# Reshaping a helical minibinder against RcsF

How does a helix grip a β-sheet surface where hydrophobic side chains lie among charged and polar ones? It must cover the greasy groups without stranding the polar ones away from water or a partner. That is the problem posed by RcsF from Celerinatantimonas, here facing the third helix of an 89-residue minibinder.

The target sequence, possibly one domain of the protein: MKKTLLVRSVLLTATFLLSACSSQDYQVKSNLDPHNIKEYFKTSGVQVMSPHELLTHNYKVIGTIEGDSCQEKSNQPPADIVHARVDILNKAANRHADAVVFAHCISFPADNVCLSSVSCFAKAVKLLDK

The starting binder: KLAIIIKTTRMMEKMIEEFRNSEDSDEEDVRMLQRMLRDDVRYMMRNMDGMSEEEVEEEMEMRYEILKAHIRNMARANALKRRLREQRQ

All structures and binding effects here are computational predictions, with no experimental measurements behind them. Each variant is made from, and compared with, the best design so far, called the baseline.

## Glu58→Leu and His70→Leu

Binder Glu58 touches target Val61 and forms a salt bridge with Lys123, while binder His70 rests on target Ile106 and Phe108. What happens when both become leucine?

The pair is predicted to impair binding, and the baseline stays. The variant cannot be placed reliably on the target, so its contacts are unknown and neither mutation can be singled out.

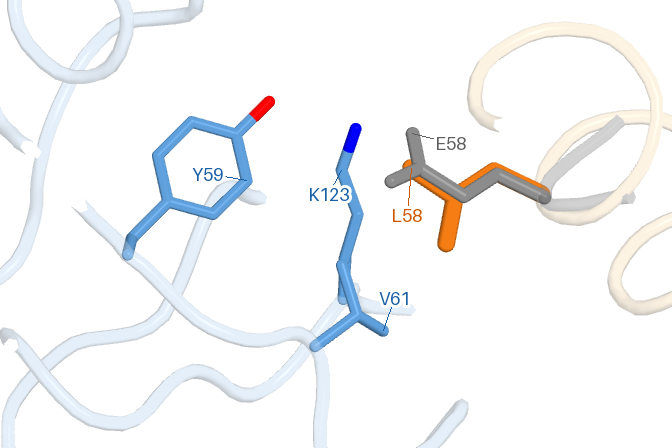
Glu58→Leu, overlaid on the baseline pose near target Val61 and Lys123, with the old side chain gray, the new one orange and target residues blue. Here and below, any dashes link polar atoms that lie close in one sampled model; the description keeps to bonds found in a majority of the models.

## Asn73→His

Binder Asn73 lies against target Phe108. How does a histidine fare there?

It is predicted to improve binding greatly, and the variant becomes the baseline. The pose shifts, with His73 keeping the Phe108 contact and hydrogen bonding to target Asp111. An imidazole probably suits this spot because it offers both a flat face for the aromatic ring and a donor for the carboxylate.

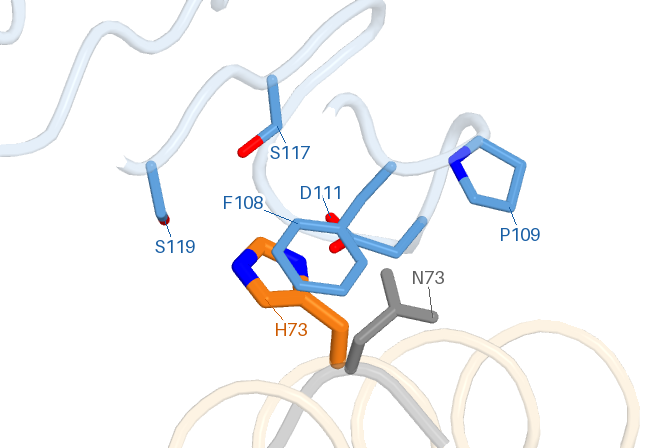
Asn73→His beside target Phe108 and Asp111.

## Glu58→Gln and Ile71→Val

Binder Glu58 meets target Val61 and pairs with Lys123; binder Ile71 has no consistent target contact. What follows from neutralizing one and shortening the other?

The variant ranks better, and both mutations carry forward. Gln58 keeps Val61 but gives up the salt bridge, and Val71 stays off the target. The bridge thus seems dispensable, though the contacts do not explain the gain.

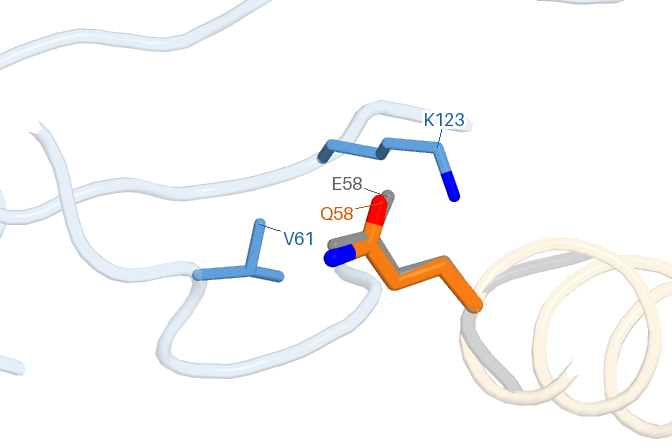
Glu58→Gln near target Val61 and Lys123, with the old binder overlaid on the new pose.

## Met62→Glu and Arg72→Lys

Binder Met62 nestles among target Thr64, Ala103, Phe121 and Ala122, and binder Arg72 forms salt bridges with target Glu66 and Asp68. How does the interface respond to glutamate and lysine?

The combination is expected to hurt badly and is dropped. No dependable pose emerges. Burying a carboxylate in methionine's largely nonpolar niche is a plausible cause, although this variant does not isolate it.

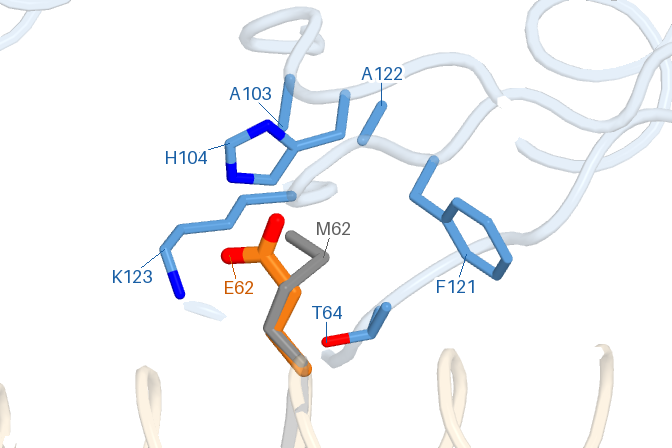
Met62→Glu, overlaid on the baseline pose among target Thr64, Ala103, Phe121 and Ala122.

## His70→Tyr

Binder His70 covers target Ile106 and Phe108. Does a larger ring make a difference?

Tyrosine is predicted to be tolerated, with no clear gain, so histidine remains. Tyr70 touches the same residues, suggesting that either ring covers this patch adequately.

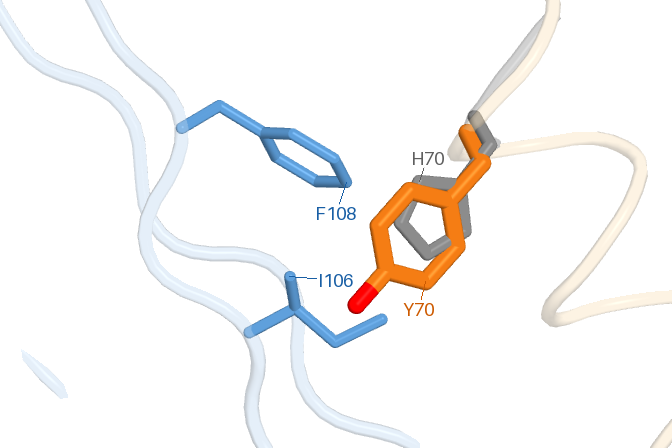
His70→Tyr against target Ile106 and Phe108.

## Glu54→Asp and Arg76→Leu

Binder Glu54 grazes target Val61. Binder Arg76 lies along target Asp111, Asn112 and Val113, with a backbone-to-backbone hydrogen bond to Asn112. What do shorter side chains do here?

They are predicted to be severely damaging and are discarded. Asp54 has no lasting contact, Leu76 retains only Asp111, and binder Ala69 leaves target Phe108. The weakened hold on the loop is the likelier cause, since leucine lacks arginine's reach and charge.

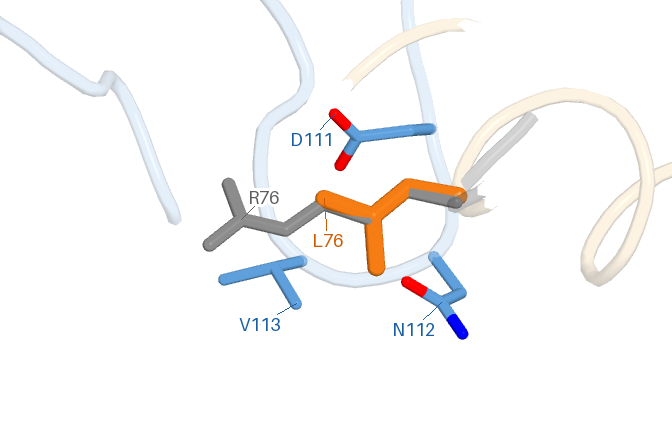
Arg76→Leu beside target Asp111, Asn112 and Val113.

## Arg42→Tyr

Binder Arg42, on the second helix, makes no regular contact with the target. What does tyrosine change?

The variant ranks about level with the baseline and is not kept. Tyr42 also finds no partner, which probably explains the indifference.

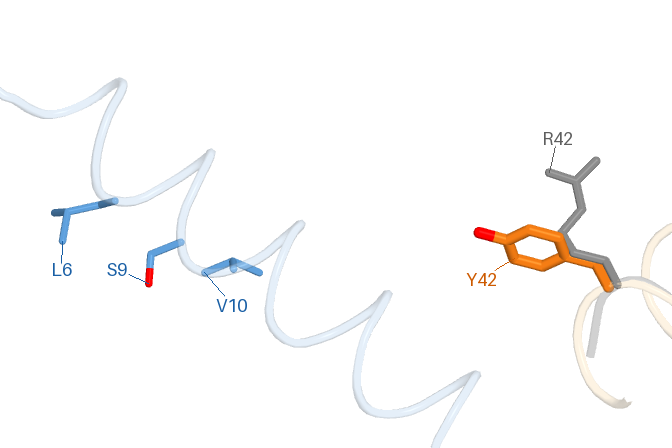
Arg42→Tyr with target Leu6, Ser9 and Val10.

## Gln58→Arg and Ala77→Gly

Binder Gln58 touches target Val61, and binder Ala77 skims target Ala110 and Asp111. How do arginine and glycine compare?

This variant ranks far worse, leaving the baseline in place. Both positions keep their partners, but the pose shifts and binder Glu54 gains a hydrogen bond to the target's Val61 backbone. Arginine may be repelled by target Lys123, and glycine may loosen the helix; their effects cannot be separated here.

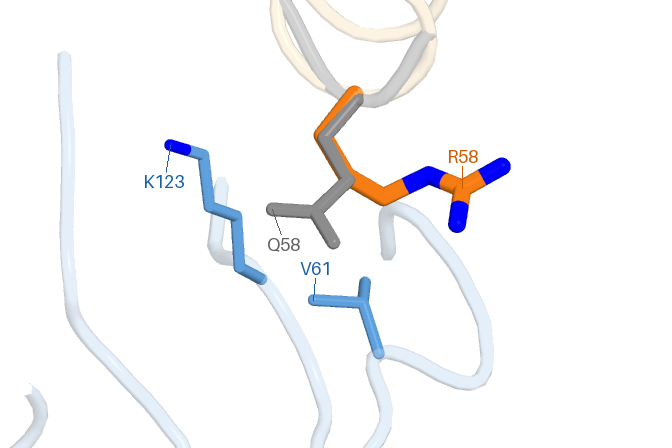
Gln58→Arg near target Val61 and Lys123, with the old binder overlaid on the new pose.

## Gln58→Trp and Ala69→Leu

Binder Gln58 sits against target Val61, and binder Ala69 against target Phe108. What does added hydrophobic bulk do?

Binding is predicted to be strongly impaired, so neither mutation stays. Trp58 moves to target Ala103 and Lys123, Leu69 reaches target Ile106, Phe108, Ser119 and Phe121, and binder Glu61 hydrogen bonds to target Thr64. However, binder Met62 loses target Ala103 and binder Glu65 loses target Thr64. The bulk may prop the helix away from its seat despite the new contacts.

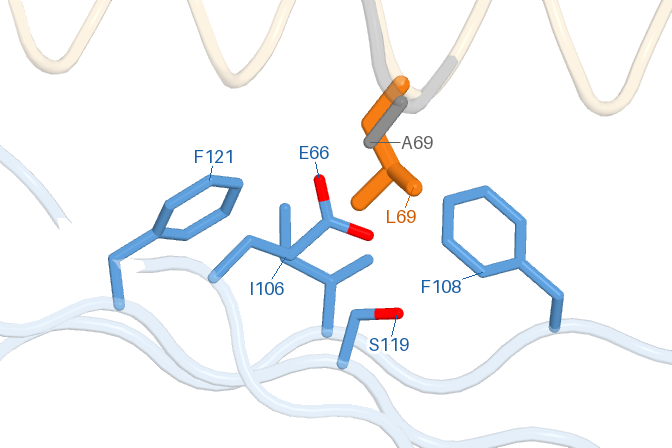
Ala69→Leu among target Ile106, Phe108, Ser119 and Phe121.

## Arg83→Thr

Binder Arg83 just brushes target Asn112. How much does a switch to threonine matter?

No appreciable change in binding is predicted, and the baseline holds. Thr83 lacks even that light touch, which apparently contributes little.

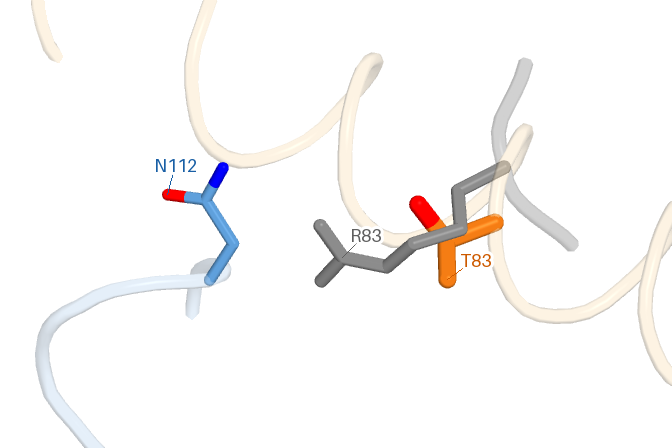
Arg83→Thr near target Asn112.

## Arg46→Glu

Binder Arg46, on the second helix, has no stable partner on the target. What comes of reversing its charge?

The reversal is expected neither to help nor to hurt, and is not adopted. Glu46 is equally unengaged, so charge here seems unimportant.

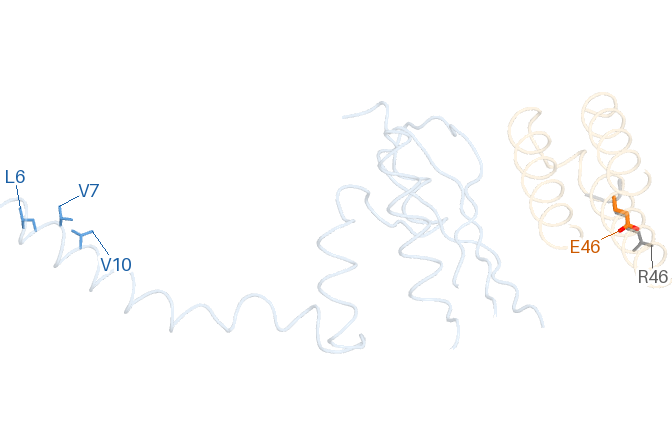
Arg46→Glu with target Leu6, Val7 and Val10.

## Met62→Phe and Ala79→Leu

Binder Met62 fills the space by target Thr64, Ala103, Phe121 and Ala122, while binder Ala79 only glances off target Asn112. How do larger hydrophobic residues fare?

The pair is predicted to be highly damaging and is set aside. The binder's placement becomes uncertain. A rigid ring may not fit where flexible methionine does, but Leu79 could share the blame.

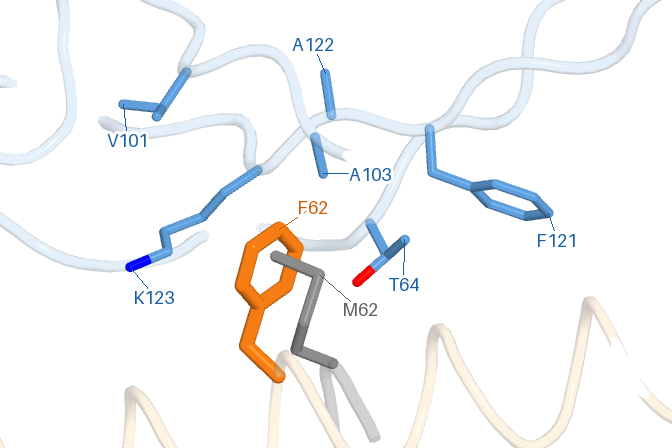
Met62→Phe among target Thr64, Ala103, Phe121 and Ala122.

## Glu61→Asp and Glu65→Val

Binder Glu61 leans on target Thr64. Binder Glu65 touches target Thr64 and Phe121, close to the like charge of target Glu66. What is the effect of aspartate and valine?

Together they are predicted to be advantageous, giving a new baseline. Asp61 hydrogen bonds to both the backbone and side chain of Thr64, and Val65 keeps Thr64 and Phe121. Binder Gln58 also bonds to Thr64, and binder Glu54 settles against target Val61 and bonds to its backbone, though binder Ala69 loses target Phe108. Relieved repulsion and better hydrogen bonding may both contribute.

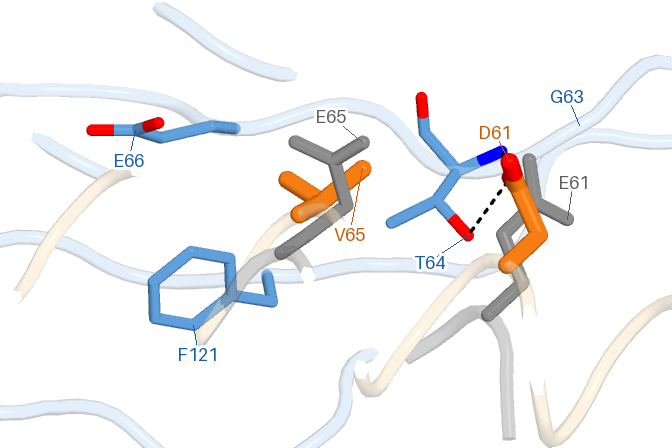
Glu61→Asp and Glu65→Val near target Thr64, Glu66 and Phe121.

## Gln58→Arg

Binder Gln58 now contacts target Val61 and Lys123 and hydrogen bonds to Thr64. What does arginine do on its own?

It is expected to hurt, so glutamine stays. Arg58 keeps Val61 and Lys123 but not the hydrogen bond. Binder Met62 gains target Lys123 yet loses its backbone bond to Thr64, and binder Glu54 lets go of target Val61. A long cation beside a lysine probably unsettles this polar network.

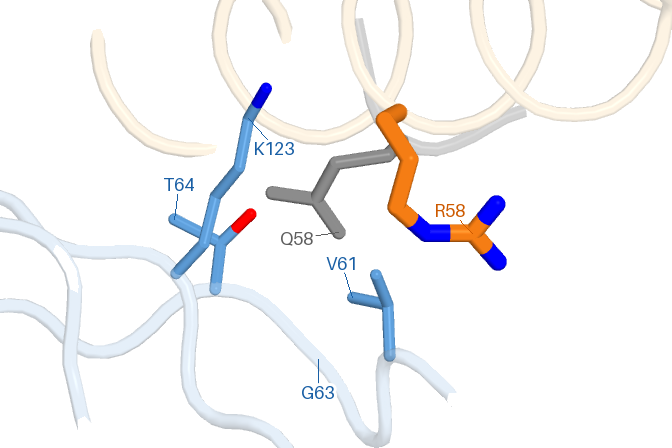
Gln58→Arg near target Val61, Thr64 and Lys123.

## Asp61→Ser and Ile66→Ala

Binder Asp61 bonds to the backbone and side chain of target Thr64, and binder Ile66 presses against target His104 and Phe121. What happens when both shrink?

The result ranks much worse and is abandoned. Ser61 loses the backbone bond and Ala66 keeps only Phe121. Binder His73 gains target Pro109, while binder Gln58 leaves target Val61. Both weaker hydrogen bonding and thinner packing could be responsible.

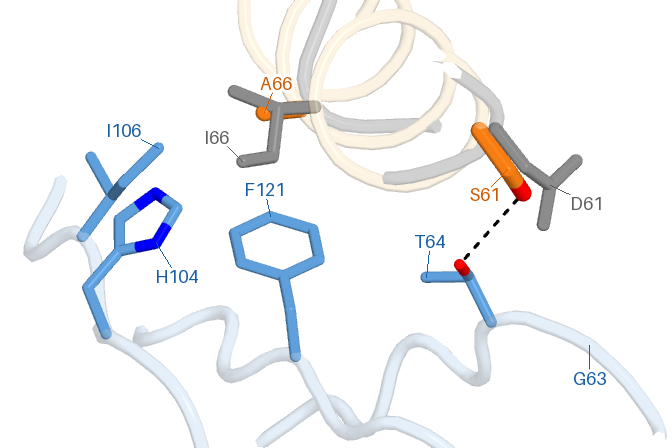
Asp61→Ser and Ile66→Ala near target Thr64, His104 and Phe121.

## Glu28→Ile and Arg72→Lys

Binder Glu28 makes fleeting contact with target Arg8, and binder Arg72 pairs with target Glu66 and Asp68. How do isoleucine and lysine perform?

Both together are predicted to be tolerated, without displacing the baseline. Ile28 is clear of the target, and Lys72 bridges to Glu66 only. A positive charge may be enough here, which points to Met62→Glu as the main problem in the earlier variant containing Lys72.

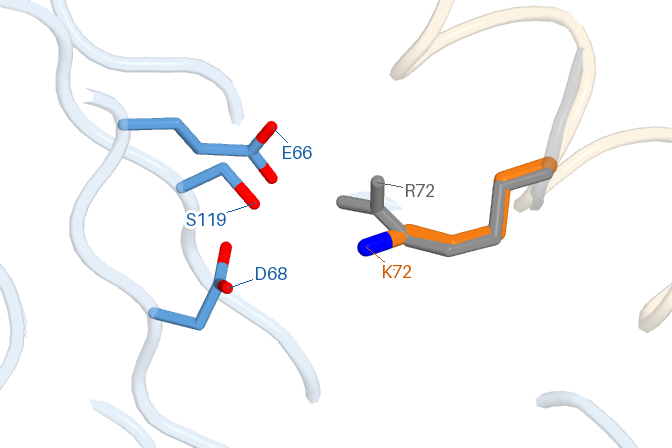
Arg72→Lys beside target Glu66 and Asp68.

## Glu28→Tyr

Binder Glu28 scarcely reaches target Arg8. Does an aromatic residue alter anything?

The ranking is essentially unchanged, and glutamate is retained. Tyr28 has no persistent contact, and binder Ile66 loses target His104. Neither that contact nor position 28 appears decisive.

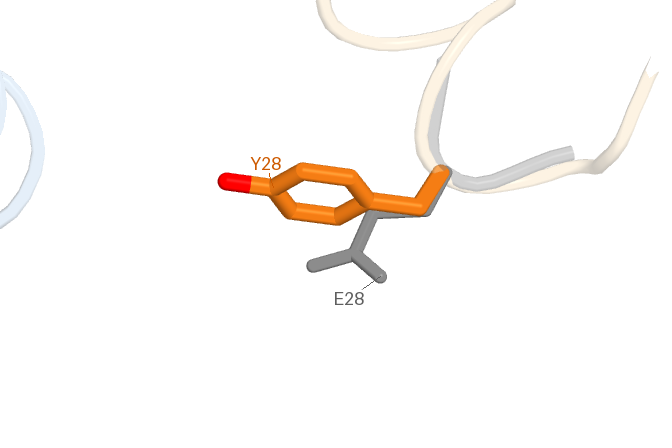
Glu28→Tyr, with the old binder overlaid on the new pose and no target residue near enough to draw.

## His70→Val and His73→Asn

Binder His70 lies on target Ile106 and Phe108; binder His73 touches Phe108 and bonds to target Asp111. What results from replacing both rings?

The change is predicted to impair binding and is not carried forward. Val70 loses Ile106 and Asn73 loses the Asp111 bond. Binder Arg72 gains a hydrogen bond to target Ser119, while binder Glu54 stops resting on target Val61. Undoing Asn73→His likely accounts for some of the loss, leaving valine's share unclear.

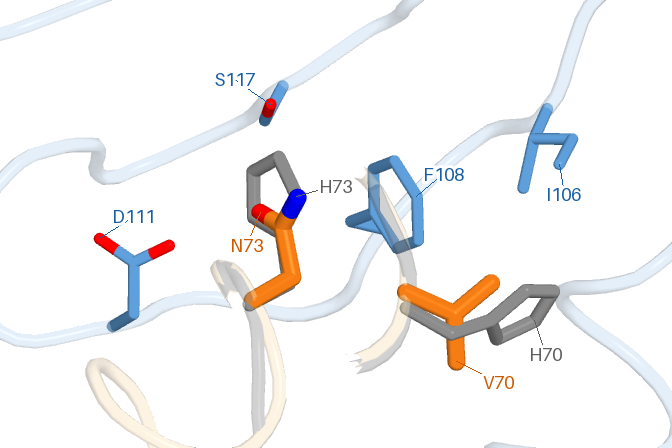
His70→Val and His73→Asn near target Ile106, Phe108 and Asp111, with the old binder overlaid on the new pose.

## What this target wants from a binder

The best design carries Glu58→Gln, Glu61→Asp, Glu65→Val, Ile71→Val and Asn73→His. It ranks far better than the start, and its interface is predicted with confidence.

Its sequence: KLAIIIKTTRMMEKMIEEFRNSEDSDEEDVRMLQRMLRDDVRYMMRNMDGMSEEEVEQEMDMRYVILKAHVRHMARANALKRRLREQRQ

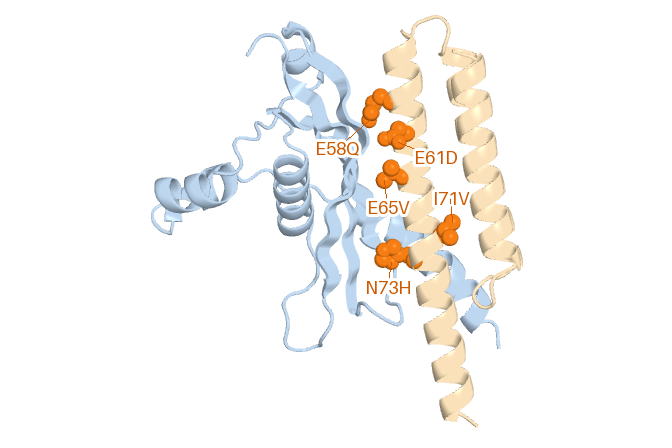
The final complex, with the target pale blue, the binder pale orange and side chains that differ from the start as orange spheres.

The predictions favor one helix with polar anchors on either side of a hydrophobic middle. At one end, binder Glu54 bonds to the target's Val61 backbone, while neutral Gln58 and short Asp61 bond to target Thr64. In the middle, flexible binder Met62 fits against target Thr64, Ala103 and Ala122, and binder Val65, Ile66 and small Ala69 cover target Phe121. A histidine or tyrosine at binder position 70 spans target Ile106 and Phe108.

Farther along, a cation at binder position 72 meets the target's acidic Glu66 and Asp68. Binder His73, the clearest single gain, links target Phe108 and Asp111, and binder Arg76 and Leu80 hold the adjoining loop. Mutations at binder positions 28, 42, 46 and 83 make little predicted difference.

The predictions argue against arginine at binder position 58. Less certainly, since these mutations come in pairs, they disfavor charge or a rigid ring at 62, bulk at 58 and 69, trimming 61, 66 or 76, and glycine at 77.